# Stepwise mutation of a nanobody against a thiamine-binding protein domain-containing protein

The starting design was a nanobody that rested its CDR2 and CDR3 loops against a thiamine-binding protein domain-containing protein. The structures and affinity changes described here are plausible, but all were computed and none was measured.

Target sequence: MSVLLQMAMFPTDKSESKSKEVSEVIKIIKDSGMNYQLTSMATIIETSTMKEALALVEKCYLRLEELGCSRVYATLNFDIRIGHENRLKTKIESVEKHIGEVSK

Starting nanobody: QGQLVESGGGLVQPGGSLRLSCADAGSTSGIAGMGWYRQAPGKERELVARIWRVFGPEYADFVKGRFTISRDNAKSTLYLQMNSLKPEDTAMYYCAKRVIVGRGSAEYYWGQGTRVTVSA

Computed backbone of the complex, before any changes:
Amino acid sequence: MSVLLQMAMFPTDKSESKSKEVSEVIKIIKDSGMNYQLTSMATIIETSTMKEALALVEKCYLRLEELGCSRVYATLNFDIRIGHENRLKTKIESVEKHIGEVSK
Amino acid sequence: QGQLVESGGGLVQPGGSLRLSCADAGSTSGIAGMGWYRQAPGKERELVARIWRVFGPEYADFVKGRFTISRDNAKSTLYLQMNSLKPEDTAMYYCAKRVIVGRGSAEYYWGQGTRVTVSA
């Protein structure tokens, strides 16, 4: 099974720079051992089960709570396919097959 | 990456116990998780138990209360204590590790397996 998760998660109780808090969330994703790709607006993560994806989401939120964040905004978009794997990579490759190399 | 070597399998009666060991002779850096999987003849490989560095231990539903996963970091060894064994636990048991290889990617590395047979 392939679970693609597009996630943006950040505090909203801080009016100035959020880069430290966002960086802490990205570090948890990096250390999780899930395949991921950071983009300018969100992080795309691939897990093999929904349970892994949800556990990662909870862990990321709890980190922001530890940092003293009192309000957190998050968007979570899921694309789930049974009997598939490695879609984080193959979705980009499928586009490149038709139009050549794209920015990544 | 190094080899994973499982041991501790064998023949046991129903209700018996076994302790599986998985020695990791490879690099210890970048390991995100380690686990035990099993495959019975004619069945797909399935998760038994897994320890994630960031999430802790996870057990398959069929294991509840019978098996305990643990890791000795000093010995680079993963264990599975299996109690109250049933005939349906008969399978080849595999150790696996998830290793961060960089650039947002990680890979699974597998051992050769150790056989567990539960029969009278």

Residues are numbered sequentially along each chain, not by an antibody scheme. In CDR2, Arg50 formed a salt bridge with target Glu52, and Arg53 hydrogen-bonded to the backbone of target Asp31. Binder Trp52 lay against target Met34, Val54 against target Asp31 and Ser32, and Phe55 against target Met34, Ala55 and Leu56.

CDR3 followed a target loop into a strand. Its Arg98, Gly104 and Ala106 made hydrogen bonds along target Gly33, Asn35 and Tyr36, while Ile100 covered target Asp31 and Gly33.

## Step 1: Arginine 53 to valine

Mutating arginine 53 to valine was expected to enhance affinity. Valine gave up the bond to target Asp31 and made no lasting contact itself. Binder Ile100 left target Gly33, but the backbone of binder Val54 gained a hydrogen bond to target Lys59, so any benefit may have been indirect. This variant became the parent sequence, the base for further mutation.

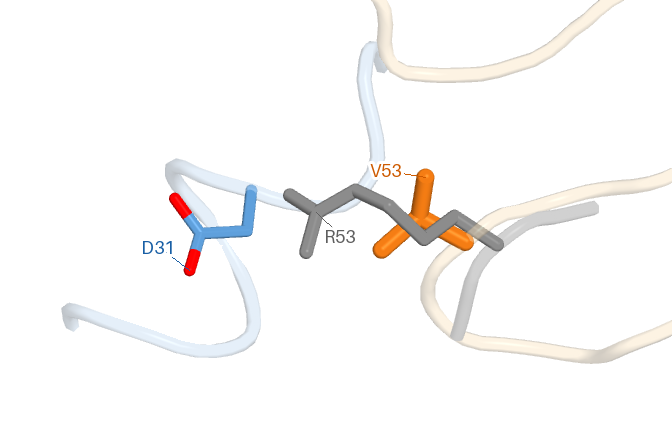
Arginine 53 to valine near target Asp31, with the old side chain gray, the new one orange and target residues blue. In every panel, a dashed line is a polar contact in that particular model; only those that persist from model to model count as bonds in the text.

## Step 2: Glycine 104 to phenylalanine

Changing glycine 104 to phenylalanine was expected to reduce affinity sharply, and the parent sequence stood. Glycine had bonded backbone to backbone with target Tyr36. The variant could not be placed reliably, perhaps because such a close approach left no room for a ring.

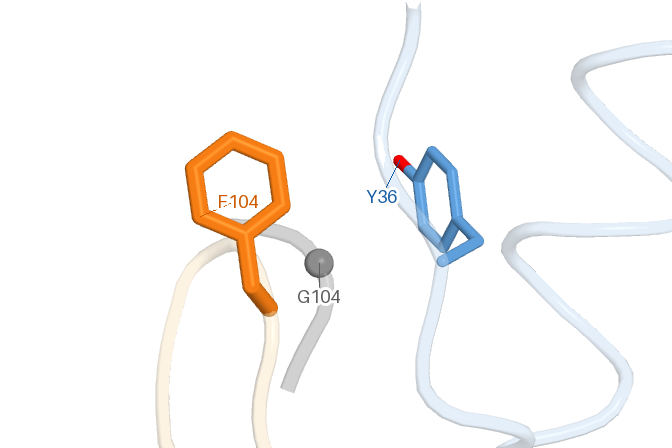
Glycine 104 to phenylalanine beside target Tyr36.

## Step 3: Glutamate 58 to phenylalanine

Enhanced affinity was expected from glutamate 58 to phenylalanine, which was carried forward. Glutamate had no stable partner, whereas the ring settled against target Lys51, Glu52 and Ala55. Binder Trp52 also gained packing and a hydrogen bond with target Glu52. Covering this helix, and removing a negative charge near a target glutamate, may both have helped.

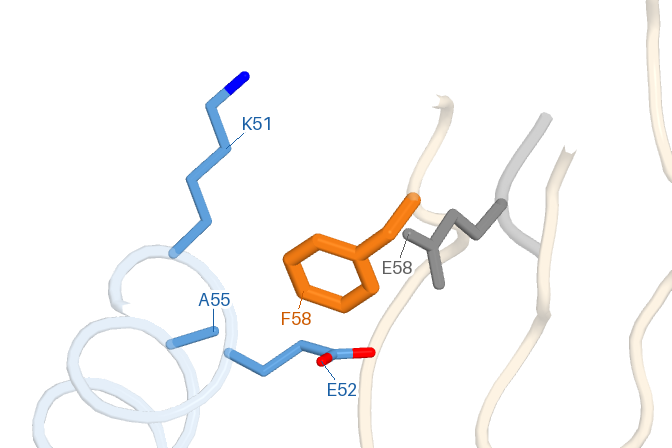
Glutamate 58 to phenylalanine with target Lys51, Glu52 and Ala55.

## Step 4: Alanine 106 to glycine

Alanine 106 to glycine was expected to reduce affinity greatly and was dropped. Alanine had touched target Gly33 while its backbone bonded to target Asn35. No dependable complex emerged for glycine, which may have both removed packing and loosened the loop.

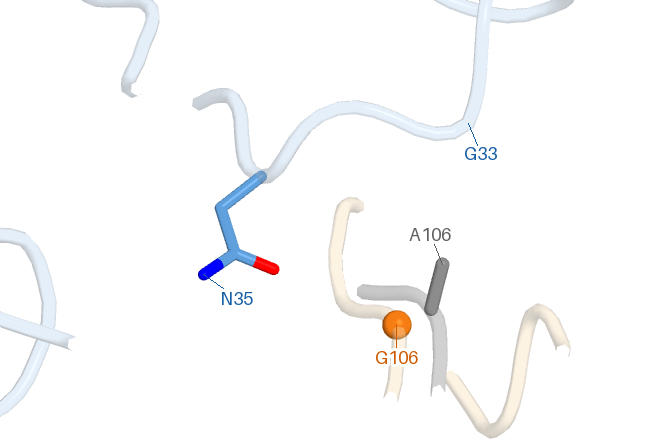
Alanine 106 to glycine near target Gly33 and Asn35.

## Step 5: Serine 105 to arginine

The mutation of serine 105 to arginine was expected to enhance affinity and joined the parent sequence. Serine had only grazed target Asn35. Arginine lay along that residue and hydrogen-bonded to the backbone of target Tyr36, suggesting that its length brought a donor within reach of the strand.

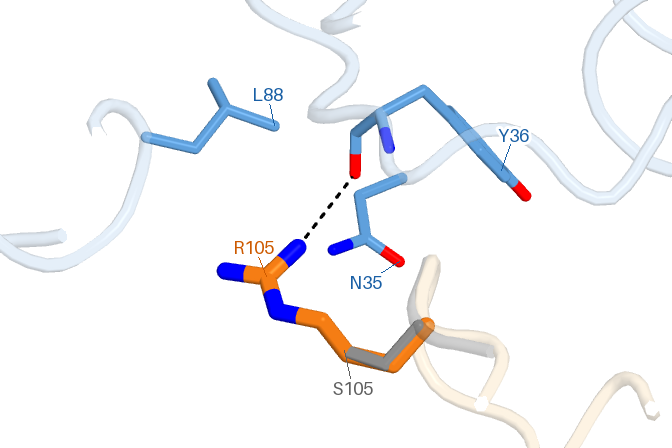
Serine 105 to arginine with target Asn35, Tyr36 and Leu88.

## Step 6: Glycine 104 to methionine

A large reduction in affinity was expected for glycine 104 to methionine, so glycine stayed. Methionine leaned on target Tyr36 and Gln37, but the backbone bond to Tyr36 disappeared. Target Asn35 also lost its packing with binder Arg105 and its bond to binder Ala106. The new contacts apparently could not offset a disturbed loop.

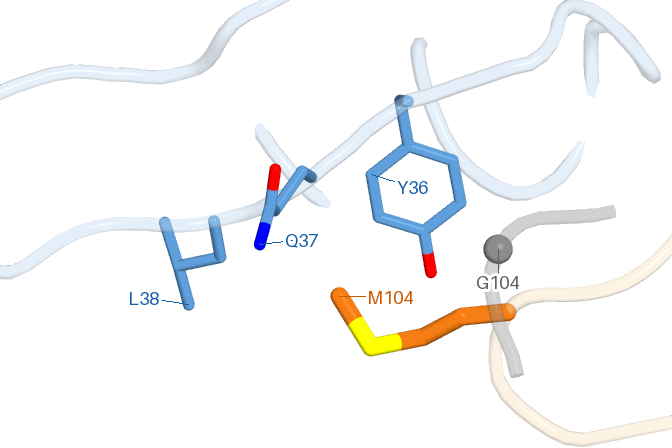
Glycine 104 to methionine beside target Tyr36, Gln37 and Leu38.

## Step 7: Valine 53 to arginine

Reverting valine 53 to arginine was expected to leave affinity about the same, and valine remained. Arginine now merely brushed target Asp31, and binder Val54 lost its packing against target Lys59. The contacts did not explain why valine's advantage in step 1 was no longer evident.

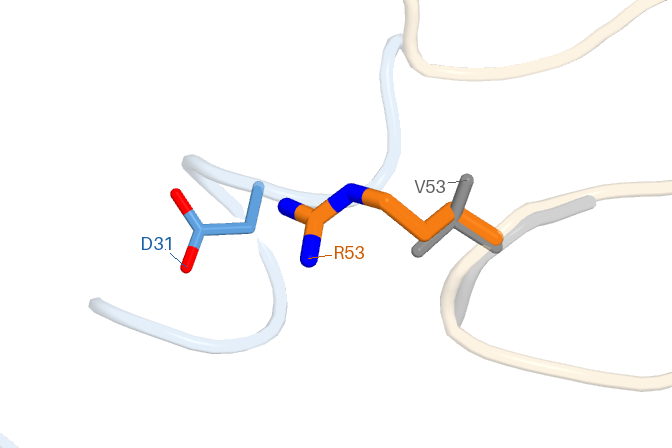
Valine 53 to arginine near target Asp31.

## Step 8: Arginine 98 to tyrosine

Arginine 98 to tyrosine was expected to reduce affinity severely and was not kept. Arginine had rested on target Gly33, hydrogen-bonding to its backbone and to target Asn35. The variant's placement was uncertain, but a rigid ring with a lone hydroxyl probably could not replace arginine's flexible set of donors.

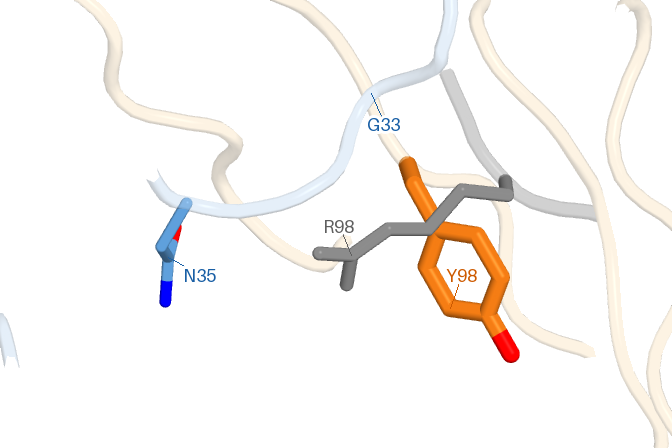
Arginine 98 to tyrosine with target Gly33 and Asn35.

## Step 9: Tryptophan 52 to phenylalanine

Reduced affinity was expected from tryptophan 52 to phenylalanine, leaving the parent sequence unchanged. Phenylalanine still met target Met34 and Glu52 but lacked the ring NH that had bonded to Glu52. Binder Arg50 lost a hydrogen bond to target Ser48, binder Phe55 left target Glu52, and binder Val54 traded packing for a backbone bond with target Lys59. Tryptophan seemed to help organize its neighbors.

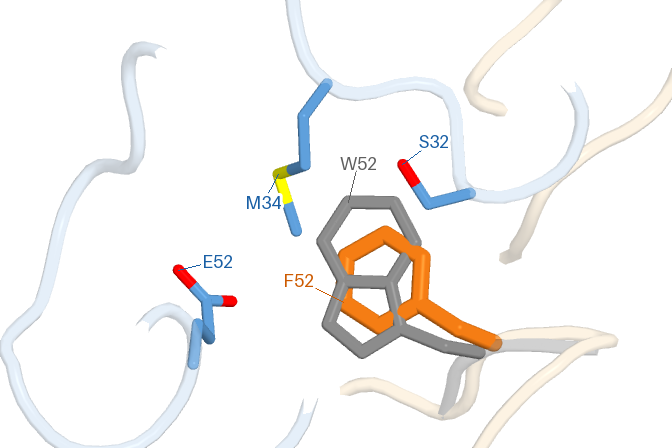
Tryptophan 52 to phenylalanine among target Ser32, Met34 and Glu52.

## Step 10: Phenylalanine 55 to tyrosine

Changing phenylalanine 55 to tyrosine was expected to reduce affinity steeply, and the mutation was discarded. Phenylalanine had sat among target Met34, Glu52, Ala55 and Leu56. Tyrosine gave no trustworthy binding arrangement, possibly because its hydroxyl was costly to bury in this largely nonpolar patch.

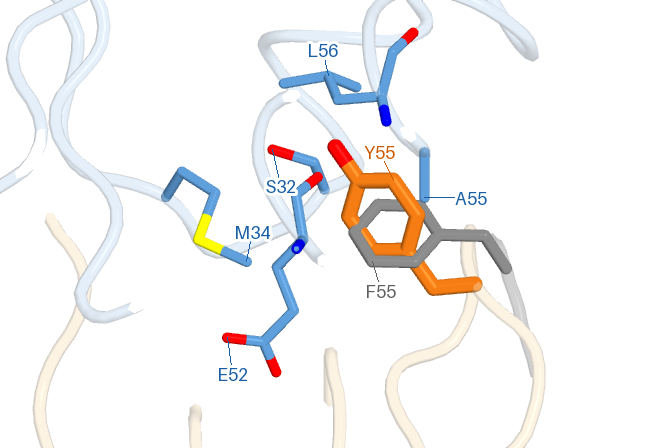
Phenylalanine 55 to tyrosine, overlaid on the parent's pose, with target Ser32, Met34, Glu52, Ala55 and Leu56.

## Step 11: Tryptophan 52 to valine

For tryptophan 52 to valine, the expected reduction in affinity was large, so tryptophan stayed. How the variant would sit remained unresolved. Valine could not supply the hydrogen bond to target Glu52 and was probably too short for the packing on target Met34 and Glu52 that phenylalanine had preserved.

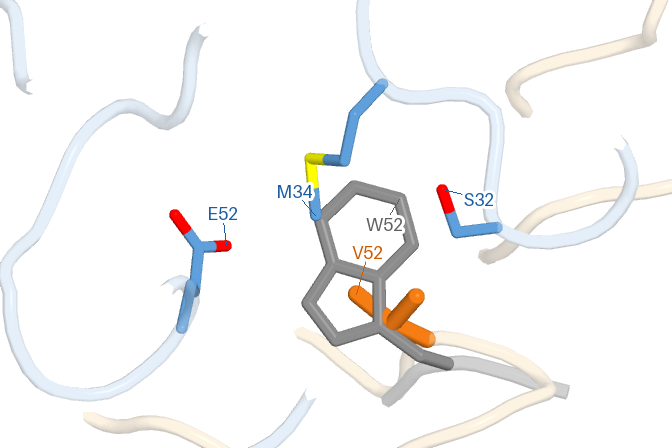
Tryptophan 52 to valine among target Ser32, Met34 and Glu52.

## Step 12: Glycine 104 to glutamate

Glycine 104 to glutamate was expected to reduce affinity greatly and was set aside. Glutamate lost the backbone bond to target Tyr36 and found no lasting replacement. Binder Arg98 stopped packing against target Gly33, and binder Ala106 lost its bond to target Asn35, suggesting a disturbance across CDR3.

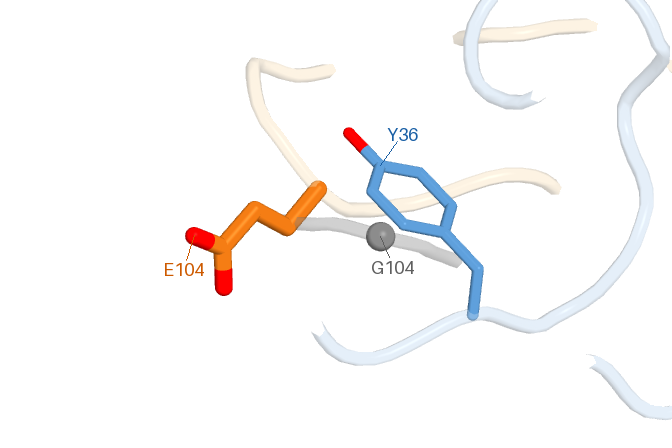
Glycine 104 to glutamate beside target Tyr36.

## Step 13: Alanine 106 to leucine

Much lower affinity was expected from alanine 106 to leucine, and alanine was retained. The variant had no reliable position on the target. Given the glycine result, a methyl group seemed well sized to touch target Gly33 while keeping the backbone near target Asn35.

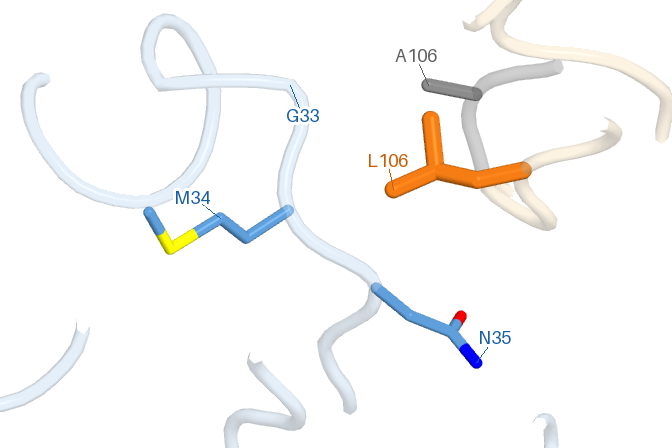
Alanine 106 to leucine near target Gly33, Met34 and Asn35.

## Step 14: Isoleucine 100 to tyrosine

Mutating isoleucine 100 to tyrosine was expected to reduce affinity sharply, so the parent sequence held. Isoleucine had lain against target Asp31. The larger ring may not have fitted, though the modelled complex was too uncertain to show a cause.

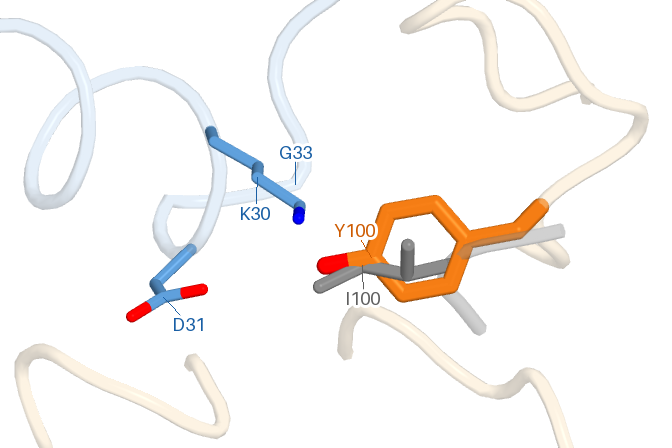
Isoleucine 100 to tyrosine with target Lys30, Asp31 and Gly33.

## Step 15: Glycine 104 to serine

Glycine 104 to serine was expected to reduce affinity severely and was not adopted. Serine touched target Tyr36 without the backbone bond. Binder Arg98 lost its packing on target Gly33, while binder Arg105 lost packing, and binder Ala106 a hydrogen bond, with target Asn35. That so small a side chain did this suggested a need for glycine's compactness or unusual backbone angles.

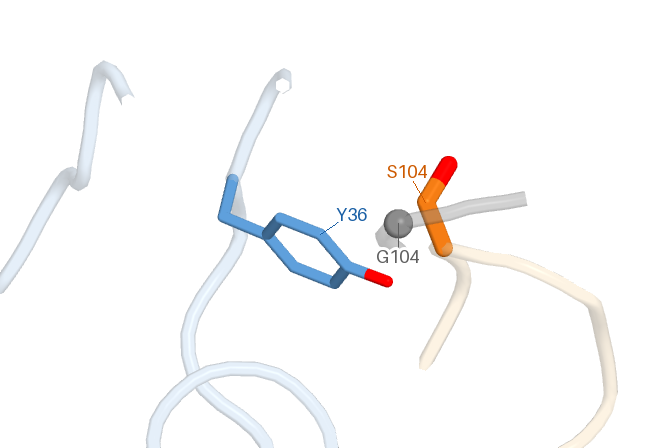
Glycine 104 to serine beside target Tyr36.

## Step 16: Phenylalanine 58 to tryptophan

With phenylalanine 58 to tryptophan, affinity was expected to fall steeply, and phenylalanine remained. Tryptophan reached target Lys51 but no longer Glu52 or Ala55. Binder Trp52 lost its hold on target Glu52, and binder Arg50 its bond to target Ser48. The bulkier ring may have pushed CDR2 off the helix.

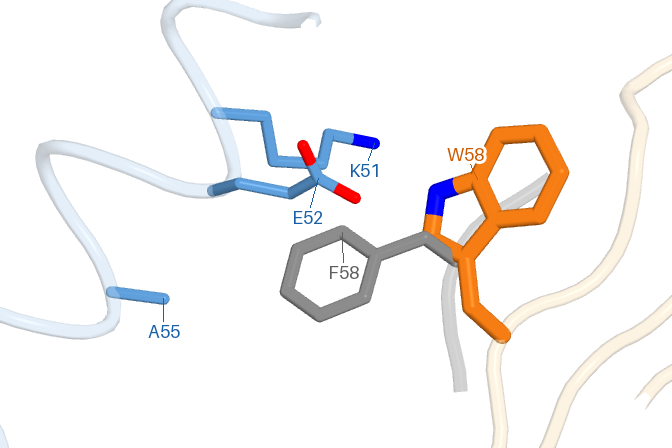
Phenylalanine 58 to tryptophan with target Lys51, Glu52 and Ala55.

## Step 17: Phenylalanine 55 to leucine

Phenylalanine 55 to leucine was expected to enhance affinity and was kept. Leucine retained target Ala55 and Leu56, left Met34 and Glu52, and reached Lys59. Binder Trp52 added contact with target Gly33. A smaller, branched hydrophobic group may have matched the helix surface better than either ring.

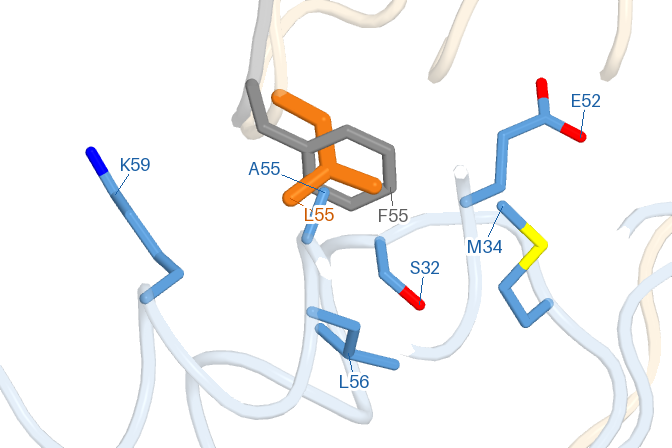
Phenylalanine 55 to leucine among target Ser32, Met34, Glu52, Ala55, Leu56 and Lys59.

## The resulting design

The best design combined arginine 53 to valine, phenylalanine 55 to leucine, glutamate 58 to phenylalanine and serine 105 to arginine. Together these were expected to enhance affinity greatly over the start. The interface was modelled with confidence and included a salt bridge from framework Asp61 to target Lys51.

Final nanobody: QGQLVESGGGLVQPGGSLRLSCADAGSTSGIAGMGWYRQAPGKERELVARIWVVLGPFYADFVKGRFTISRDNAKSTLYLQMNSLKPEDTAMYYCAKRVIVGRGRAEYYWGQGTRVTVSA

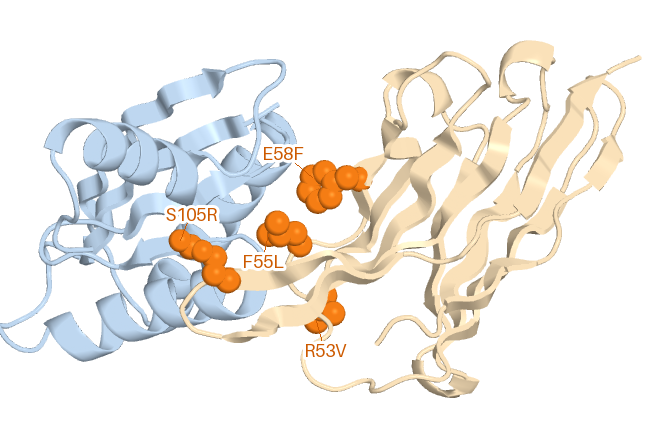
The final complex, with the target pale blue, the binder pale orange and side chains that differ from the start as orange spheres.

## What this target wants from a binder

Along target Gly33 to Tyr36, the predictions favored a close-fitting CDR3 rich in hydrogen bonds: Gly104 for backbone pairing, a small Ala106, long donors in Arg98 and Arg105, and aliphatic Ile100 nearby. They disfavored every side chain tried at 104, glycine or leucine at 106, and tyrosine at 98 or 100.

Against target Met34 and the helix bearing Lys51 to Lys59, they favored carefully sized hydrophobic groups in CDR2: Trp52 with its hydrogen-bonding ring, Leu55 and Phe58. Binder Arg50 and Asp61 supplied complementary charges but were never varied, and position 53 showed no consistent preference. The changes predicted to be worth avoiding here were a smaller residue at 52, tyrosine's hydroxyl at 55, and glutamate or an oversized ring at 58.